A phenylalanine on a beta strand sits in the middle of this binding site, with a histidine beside it and the tip of a helix nearby. The target is a Rhodococcus protein containing the allosteric (dimerisation) domain of 2-isopropylmalate synthase LeuA, and the binder is a three-helix miniprotein of 71 residues.

Target sequence: MNTLSSTTFSSDCFAARYGAPLPRDLRDQAANMSWAAFLQRFGARTGPIRLGSWSAQPGPGGQTRFDATFGVGNAIHTTTATSHGPIDALTSMLYDAGFHIEILNFHQQRVSGRRRGTSESGIHAAEIATFVLCEFDGRRAWSMAMDGDGTSSSIRAIIGAANMLHG

Starting binder: MRYYLEQLIYIKENGNEDIALLMARLIIREIRRAIREGDPDLVEDLAEDLEEVLREIRRIRRRMERRARRR

Predicted complex (target, then binder):
Amino acid sequence: MNTLSSTTFSSDCFAARYGAPLPRDLRDQAANMSWAAFLQRFGARTGPIRLGSWSAQPGPGGQTRFDATFGVGNAIHTTTATSHGPIDALTSMLYDAGFHIEILNFHQQRVSGRRRGTSESGIHAAEIATFVLCEFDGRRAWSMAMDGDGTSSSIRAIIGAANMLHG
Amino acid sequence: MRYYLEQLIYIKENGNEDIALLMARLIIREIRRAIREGDPDLVEDLAEDLEEVLREIRRIRRRMERRARRR
């Protein structure tokens, strides 16, 4: 009898793969999902918003200058943040482009991953997972992205959520 | 109960003001909800989490200020 493990003590596919639990609020929604199903539903996706380049460099006064570029249809949008970071800059850029979102929850964690030592065969070796819950017009979406850089995984997760909500 | 423990550990280890400010906003929203629902134990727990995040924000800002002055 395995019904109890499916309904009462639901397996966490992220924990099974990486040894760290999903955010509490996402865990129930992802209960009993395969990894492939989880990625399909919650993995950061493409859509009307396409991430271009971004950079971060030291600025005056110990602040960081963040520059980011993204595409919407045929338009290209850029922003610069010279204070505390790229999340604020990105959400402002999305707002100005008509893609309003509100971040309702944010979870970031390092995961055990090893880079493949041979080729760039299309399998990423992500070390930092970002989970974001966003809302627009009463609808909510969880989005997850993984990257070796926490800023990159944050940007990708947020854009993924915006694509889910606006696409 | 510490609802944001894993996020707090990450902020302490990585020193990111952007994420710390975001966490403060999220916790404040949850405190307002807990007040509306009449859950004082949850309010107290969330306030403890918020205090930790605010301490980390101050530490990050002081570190950034020291670096700016010595340059």

All structures and binding changes here come from a model's assessment of each variant, with nothing measured. Each trial modifies the template, the best design so far, and its changes carry forward only if predicted affinity increases.

What happens with Leu21→Gly, in the binder's second helix?

Prediction: affinity decreases. Leu21 rests against the target's His84, while the glycine variant cannot be placed reliably on the target. Glycine removes the side chain and also tends to loosen a helix, so this trial alone cannot say which matters.

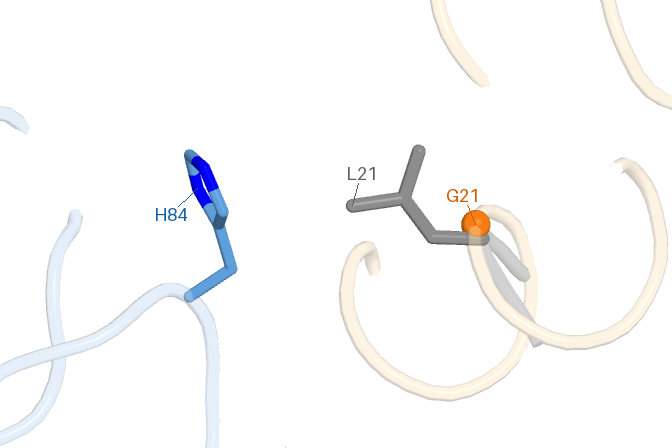
Leu21→Gly beside the target's His84, with the old side chain in gray, the new residue in orange and the target in blue. In every panel, a dashed line is a polar contact in that particular model; a bond that most other predictions lack is treated as absent in the text.

How do Glu17→Asp and Arg29→Gly fare together in the same helix?

Prediction: the pair decreases affinity. Glu17 only grazes the target's His84, but Arg29 forms a salt bridge with the target's Glu102 and hydrogen bonds to the backbone of Ile103 and Leu104. Losing that grip is a plausible cause, though the variant's pose is uncertain and the two changes cannot be separated.

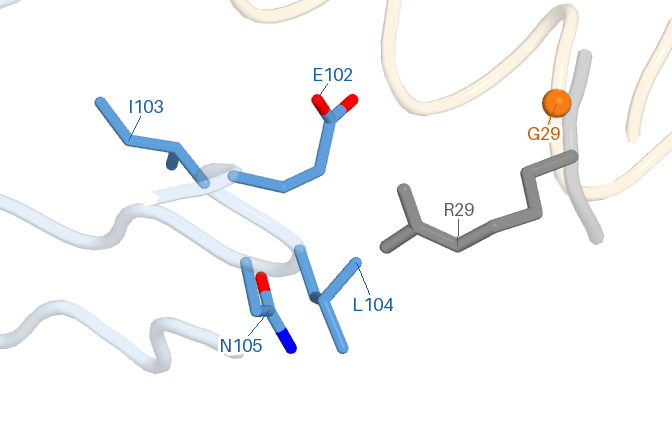
Arg29→Gly next to the target strand from Glu102 to Asn105.

What does Asp18→Leu do near the start of the binder's second helix?

Prediction: affinity decreases sharply. Asp18 nestles against target residues His84 to Ile87 and hydrogen bonds to the Ile87 backbone. A target helix begins here, and the exposed amide groups of a first turn suit a carboxylate. Leucine cannot accept their hydrogen bonds, which may explain why no dependable pose emerges.

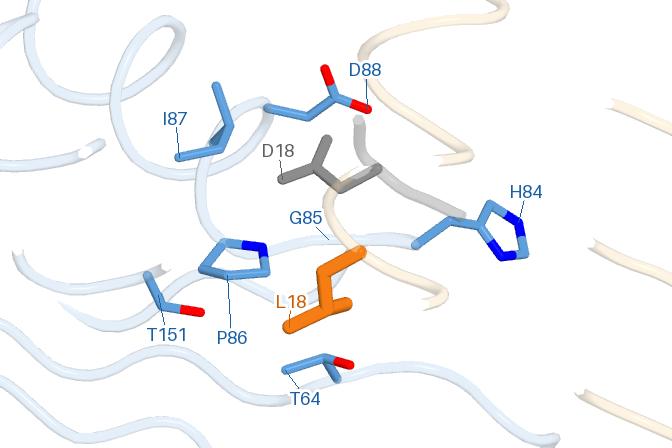
Asp18→Leu against the target segment from His84 to Asp88.

What about Gln7→Arg in the binder's first helix, combined with Arg29→Phe?

Prediction: there is a decrease in affinity. In the template, Gln7 hydrogen bonds to the target's His107. Arginine is longer and charged, while phenylalanine can make none of Arg29's polar contacts. The model is unsure where this variant sits, and either change could be responsible.

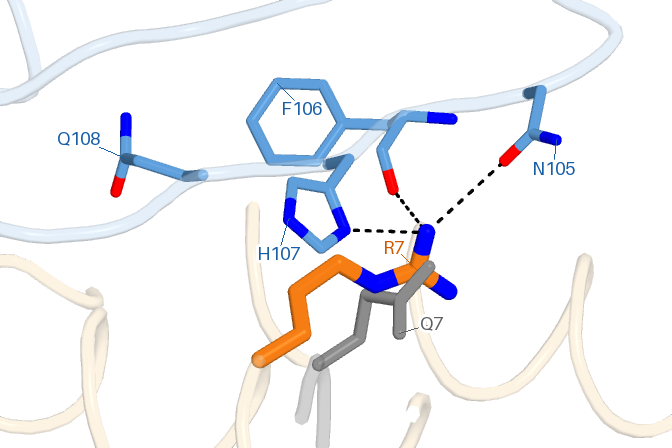
Gln7→Arg near the target's Asn105, Phe106, His107 and Gln108.

How does the binder respond to Leu21→Gly with Arg29→Gln?

Prediction: affinity decreases steeply, and the binding pose is unresolved. The loss exceeds that of Leu21→Gly alone, suggesting an added cost at position 29. Glutamine can still donate hydrogen bonds, but it lacks the charge to pair with the target's Glu102.

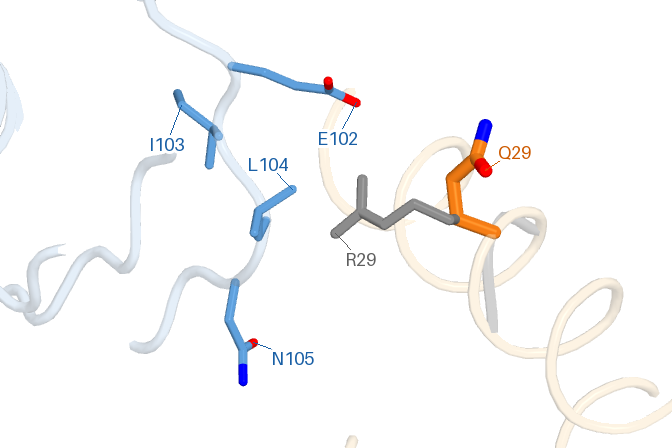
Arg29→Gln, overlaid on the earlier pose, beside target residues Glu102 to Asn105.

What follows from Asp18→Thr in the binder?

Prediction: affinity decreases, though less than with leucine. Threonine's small, polar side chain might partly mimic aspartate at the backbone of the target's Ile87, but there is no trustworthy pose to confirm it.

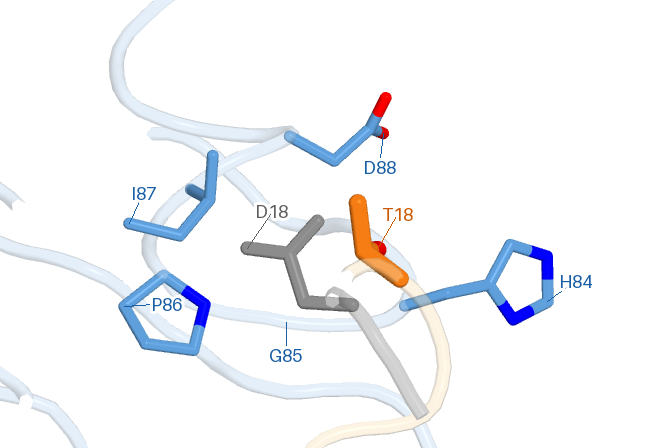
Asp18→Thr facing target residues His84 to Asp88.

What if the binder takes both Glu6→Asp and Arg29→His?

Prediction: a large decrease in affinity follows. Glu6, in the first helix, lies against the target's His107, and Arg29 reaches the target's Glu102. Both replacements are shorter, and histidine is mostly uncharged, so both contacts may suffer. The variant's placement is uncertain, and neither change is isolated.

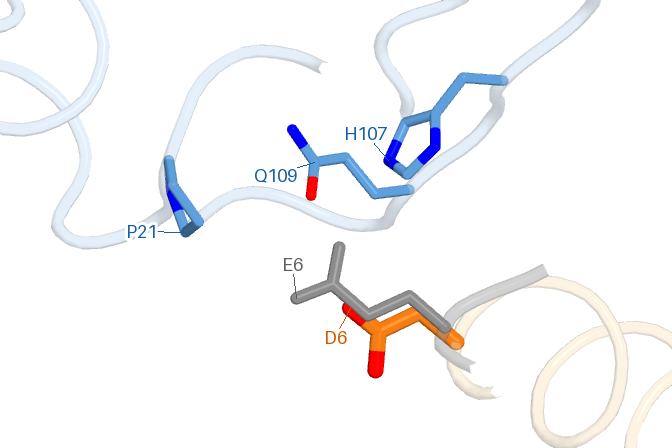
Glu6→Asp, overlaid on the earlier pose, with the target's Pro21, His107 and Gln109.

How does Leu21→Met affect the binder?

Prediction: affinity is about unchanged. Methionine gives up leucine's contact with the target's His84 and finds no lasting partner. That contact therefore looks dispensable, and the earlier cost of glycine more likely reflects the helix, which both leucine and methionine support well.

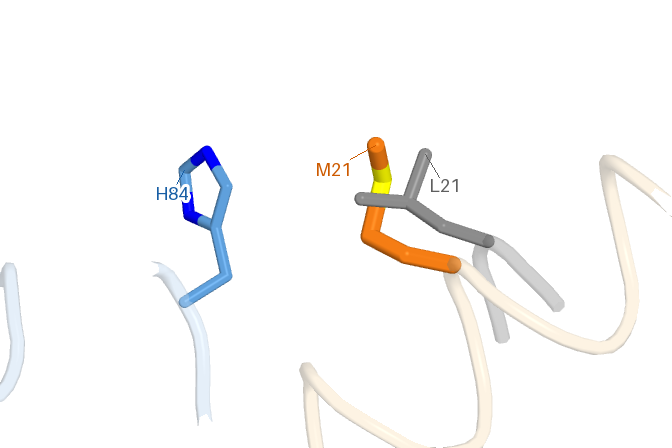
Leu21→Met next to the target's His84.

What comes of Ala68→Gly, near the end of the binder's third helix?

Prediction: affinity holds roughly steady. Neither residue makes a consistent contact with the target here. So close to the end of the chain, glycine's flexibility probably has little to disturb.

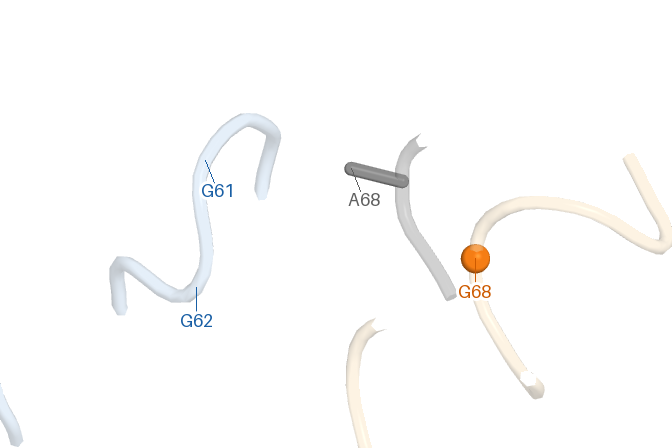
Ala68→Gly near the target's Gly61 and Gly62.

Where do Gln7→Ala and Asp18→Asn leave the binder?

Prediction: affinity decreases greatly, with no convincing pose. Alanine cannot keep the hydrogen bond to the target's His107, and asparagine offers aspartate's shape without its charge at the target's helix tip. This fits a preference for aspartate at position 18, but the paired change prevents a firm conclusion.

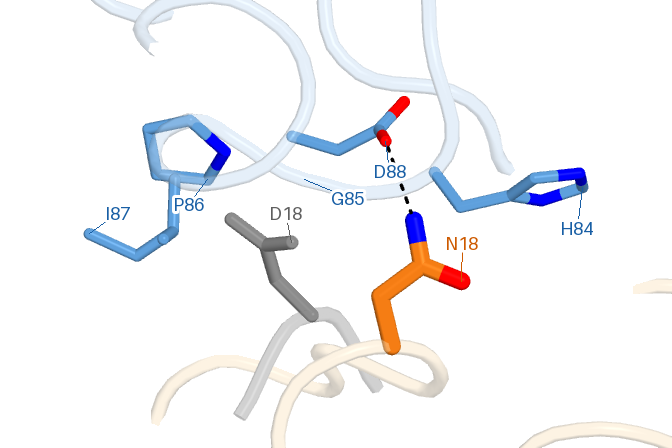
Asp18→Asn alongside target residues His84 to Asp88.

What is the effect of Leu26→Thr, midway along the binder's second helix?

Prediction: affinity increases. Leucine lies across the target's Leu104, Asn105 and Phe106, whereas threonine touches Asn105 and hydrogen bonds to the Phe106 backbone. Exposed strand backbone plausibly prefers a small polar partner. The binder also shifts, bringing its Tyr4 against the target's His107 and its Tyr10 against the target's Ile128, while its Leu21 leaves His84. This variant becomes the template.

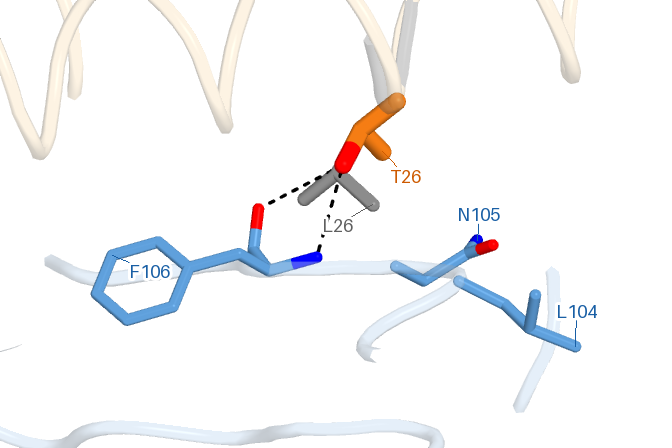
Leu26→Thr, with the old binder overlaid on the new pose, at the target's Leu104, Asn105 and Phe106.

What happens with Tyr10→Leu in the binder's first helix?

Prediction: the change increases affinity. Leucine touches the same target residues as tyrosine, Gln108 and Ile128, and may fit them more compactly. Elsewhere, the binder's Tyr3 and Asn16 meet the target's His107 and Pro86 respectively, while its Gln7 loses the hydrogen bond to His107. The contacts point to no single cause. Leu10 joins the template.

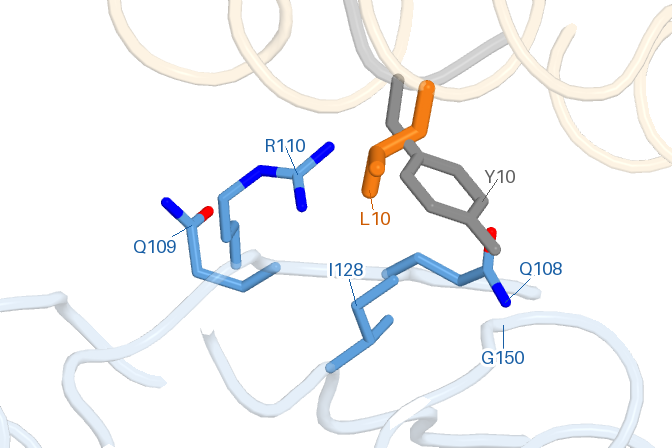
Tyr10→Leu among the target's Gln108, Gln109, Arg110 and Ile128.

How does Asn14→Gln fare, further along that helix?

Prediction: affinity stays much the same. Asn14 has no regular partner, and the longer glutamine reaches the target's Gln108 to form a hydrogen bond. Such a bond may bring little because it replaces bonds to water. The template keeps Asn14.

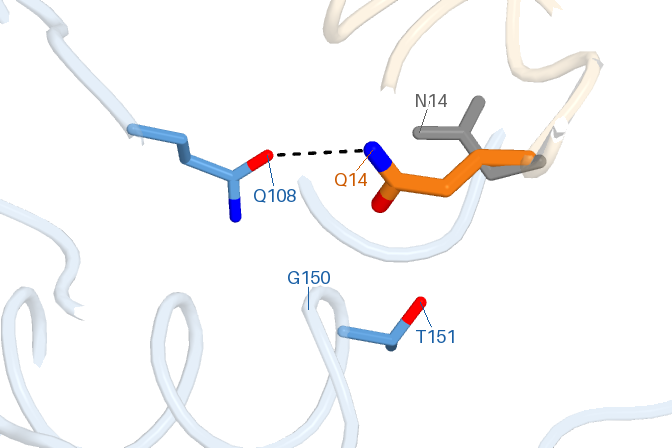
Asn14→Gln with the target's Gln108, Gly150 and Thr151.

What do Gln7→Arg and Arg33→Ser do to the binder together?

Prediction: there is little change in affinity. Gln7 lies against the target's His107 and Gln108, while arginine only brushes His107. Serine drops Arg33's salt bridges to the target's Asp25 and Asp28. New hydrogen bonds from the binder's Glu6 and Asn14 may compensate, or those bridges may simply be worth little.

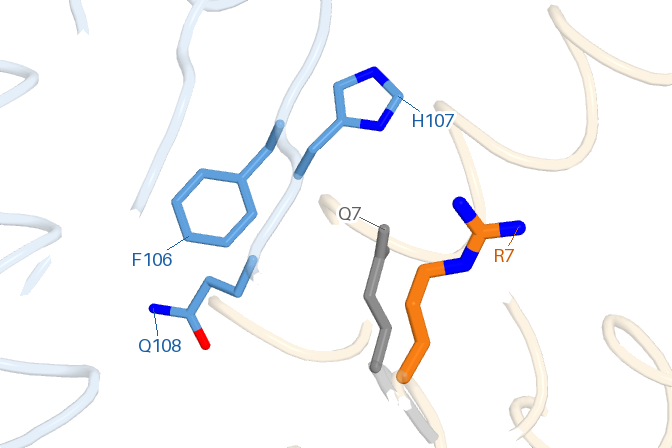
Gln7→Arg beside the target's Phe106, His107 and Gln108.

What about Glu17→Leu with Met23→Thr, both in the binder's second helix?

Prediction: affinity increases substantially. Neither original residue holds a contact in the template. Now Leu17 settles against the target's His84, and Thr23 skims the target's Phe106. In the binder's third helix, Leu42 and Met64 also meet the target's Arg24 and His84 respectively. Nonpolar cover for the histidine ring is an appealing explanation, but neither change is tested alone. Both enter the template.

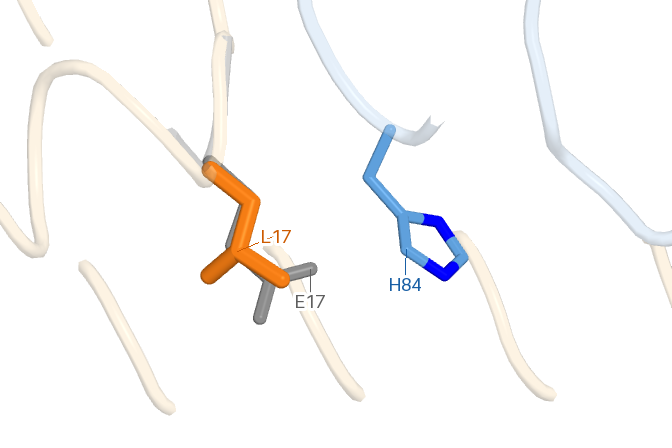
Glu17→Leu at the target's His84.

What does Glu6→Tyr do in the binder's first helix?

Prediction: affinity decreases. In this template, Glu6 lies along the target's Gln109 and Arg110 and forms a salt bridge with the arginine. Neutral tyrosine makes only glancing contact with Gln109, so the lost charge pair is the likely cost.

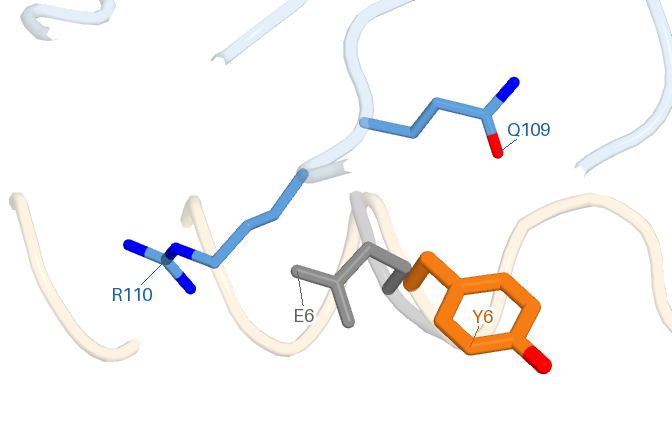
Glu6→Tyr near the target's Gln109 and Arg110.

How does the binder respond to Thr26→Ser?

Prediction: this change decreases affinity. Serine keeps the hydrogen bond to the target's Phe106 backbone and adds one to Asn105, but no longer touches His107. The binder's Arg29 also loses its own bond to Asn105. Threonine's methyl group seems to supply packing that a hydroxyl alone cannot.

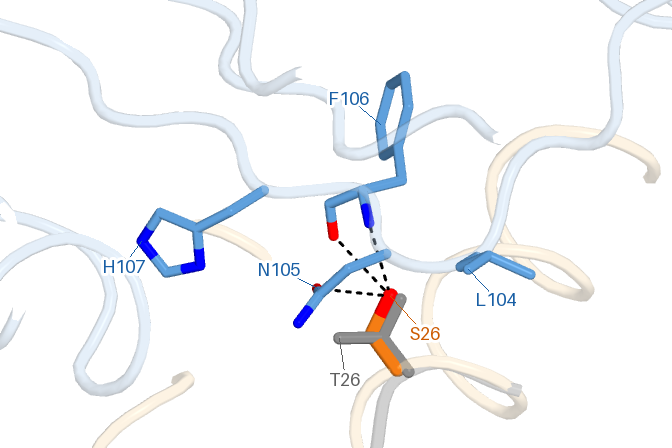
Thr26→Ser along the target strand from Leu104 to His107.

What comes of Tyr4→Leu, in the loop near the binder's N terminus?

Prediction: affinity decreases markedly. Tyr4 leans on the target's His107, whereas leucine finds no stable contact, and the binder's Thr26 loses touch with His107 too. A flat aromatic ring probably reaches and matches the histidine better than a shorter, branched side chain.

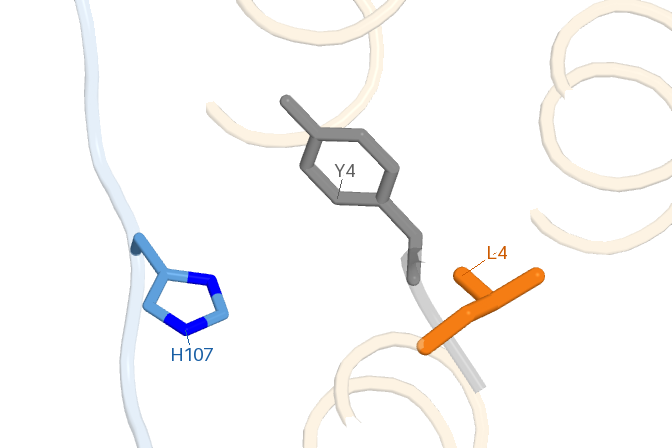
Tyr4→Leu beside the target's His107.

What is the effect of Asp18→Phe in the binder?

Prediction: there is a large decrease in affinity. Asp18 hydrogen bonds to the backbone of the target's Ile87 and Asp88, despite Asp88's like charge. Phenylalanine touches both but bonds to neither, and the binder's Asn16, Leu17 and Leu22 lose contacts nearby. Bulk apparently cannot replace a polar anchor here.

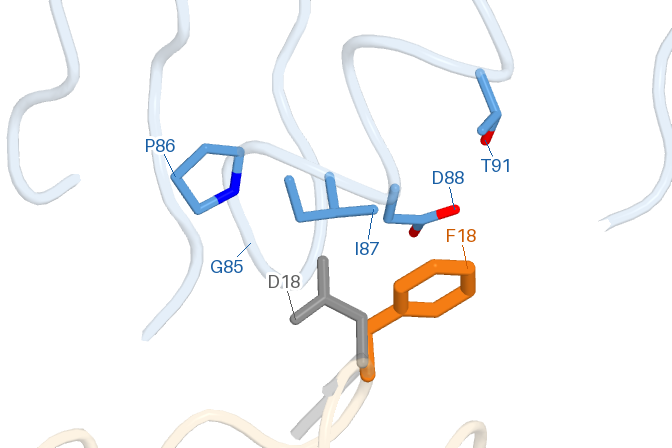
Asp18→Phe with the target's Gly85, Pro86, Ile87 and Asp88.

The best design overall carries Tyr10→Leu, Glu17→Leu, Met23→Thr and Leu26→Thr, and its predicted affinity is far above that of the starting binder.

Final binder: MRYYLEQLILIKENGNLDIALLTARTIIREIRRAIREGDPDLVEDLAEDLEEVLREIRRIRRRMERRARRR

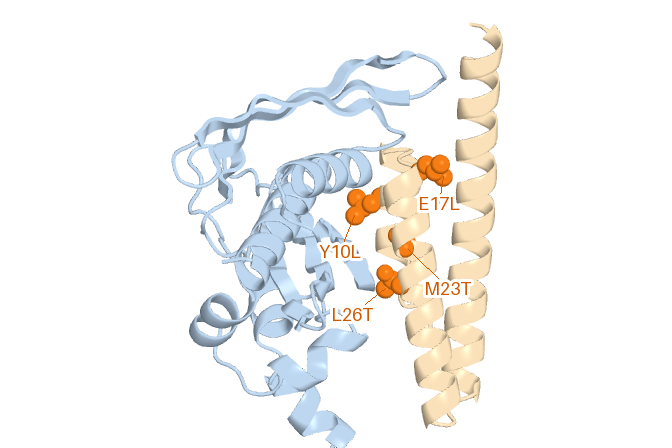
The final complex, with the target in pale blue, the binder in pale orange and side chains that differ from the start as orange spheres.

The predictions favor a binder that meets this target's exposed backbone with compact polar side chains. Binder position 18 wants aspartate at the helix tip around the target's Ile87, and position 26 wants threonine, ahead of leucine or serine, at the Phe106 backbone. Between these anchors, the binder's Ile19 and Leu22 cover the target's Ile87 and Phe106, although no trial varies them.

Around that core, the predictions favor tyrosine at binder position 4 for the target's His107, glutamate at 6 for Arg110, and leucine at 10 for Gln108 and Ile128. The binder's Leu17 and Thr23 are supported as a pair, and its Arg29 seems worth keeping, though it is only ever changed alongside another residue. The things to avoid are large nonpolar side chains at binder position 18, glycine within the helix at 21, and the assumption that an extra hydrogen bond must raise predicted affinity.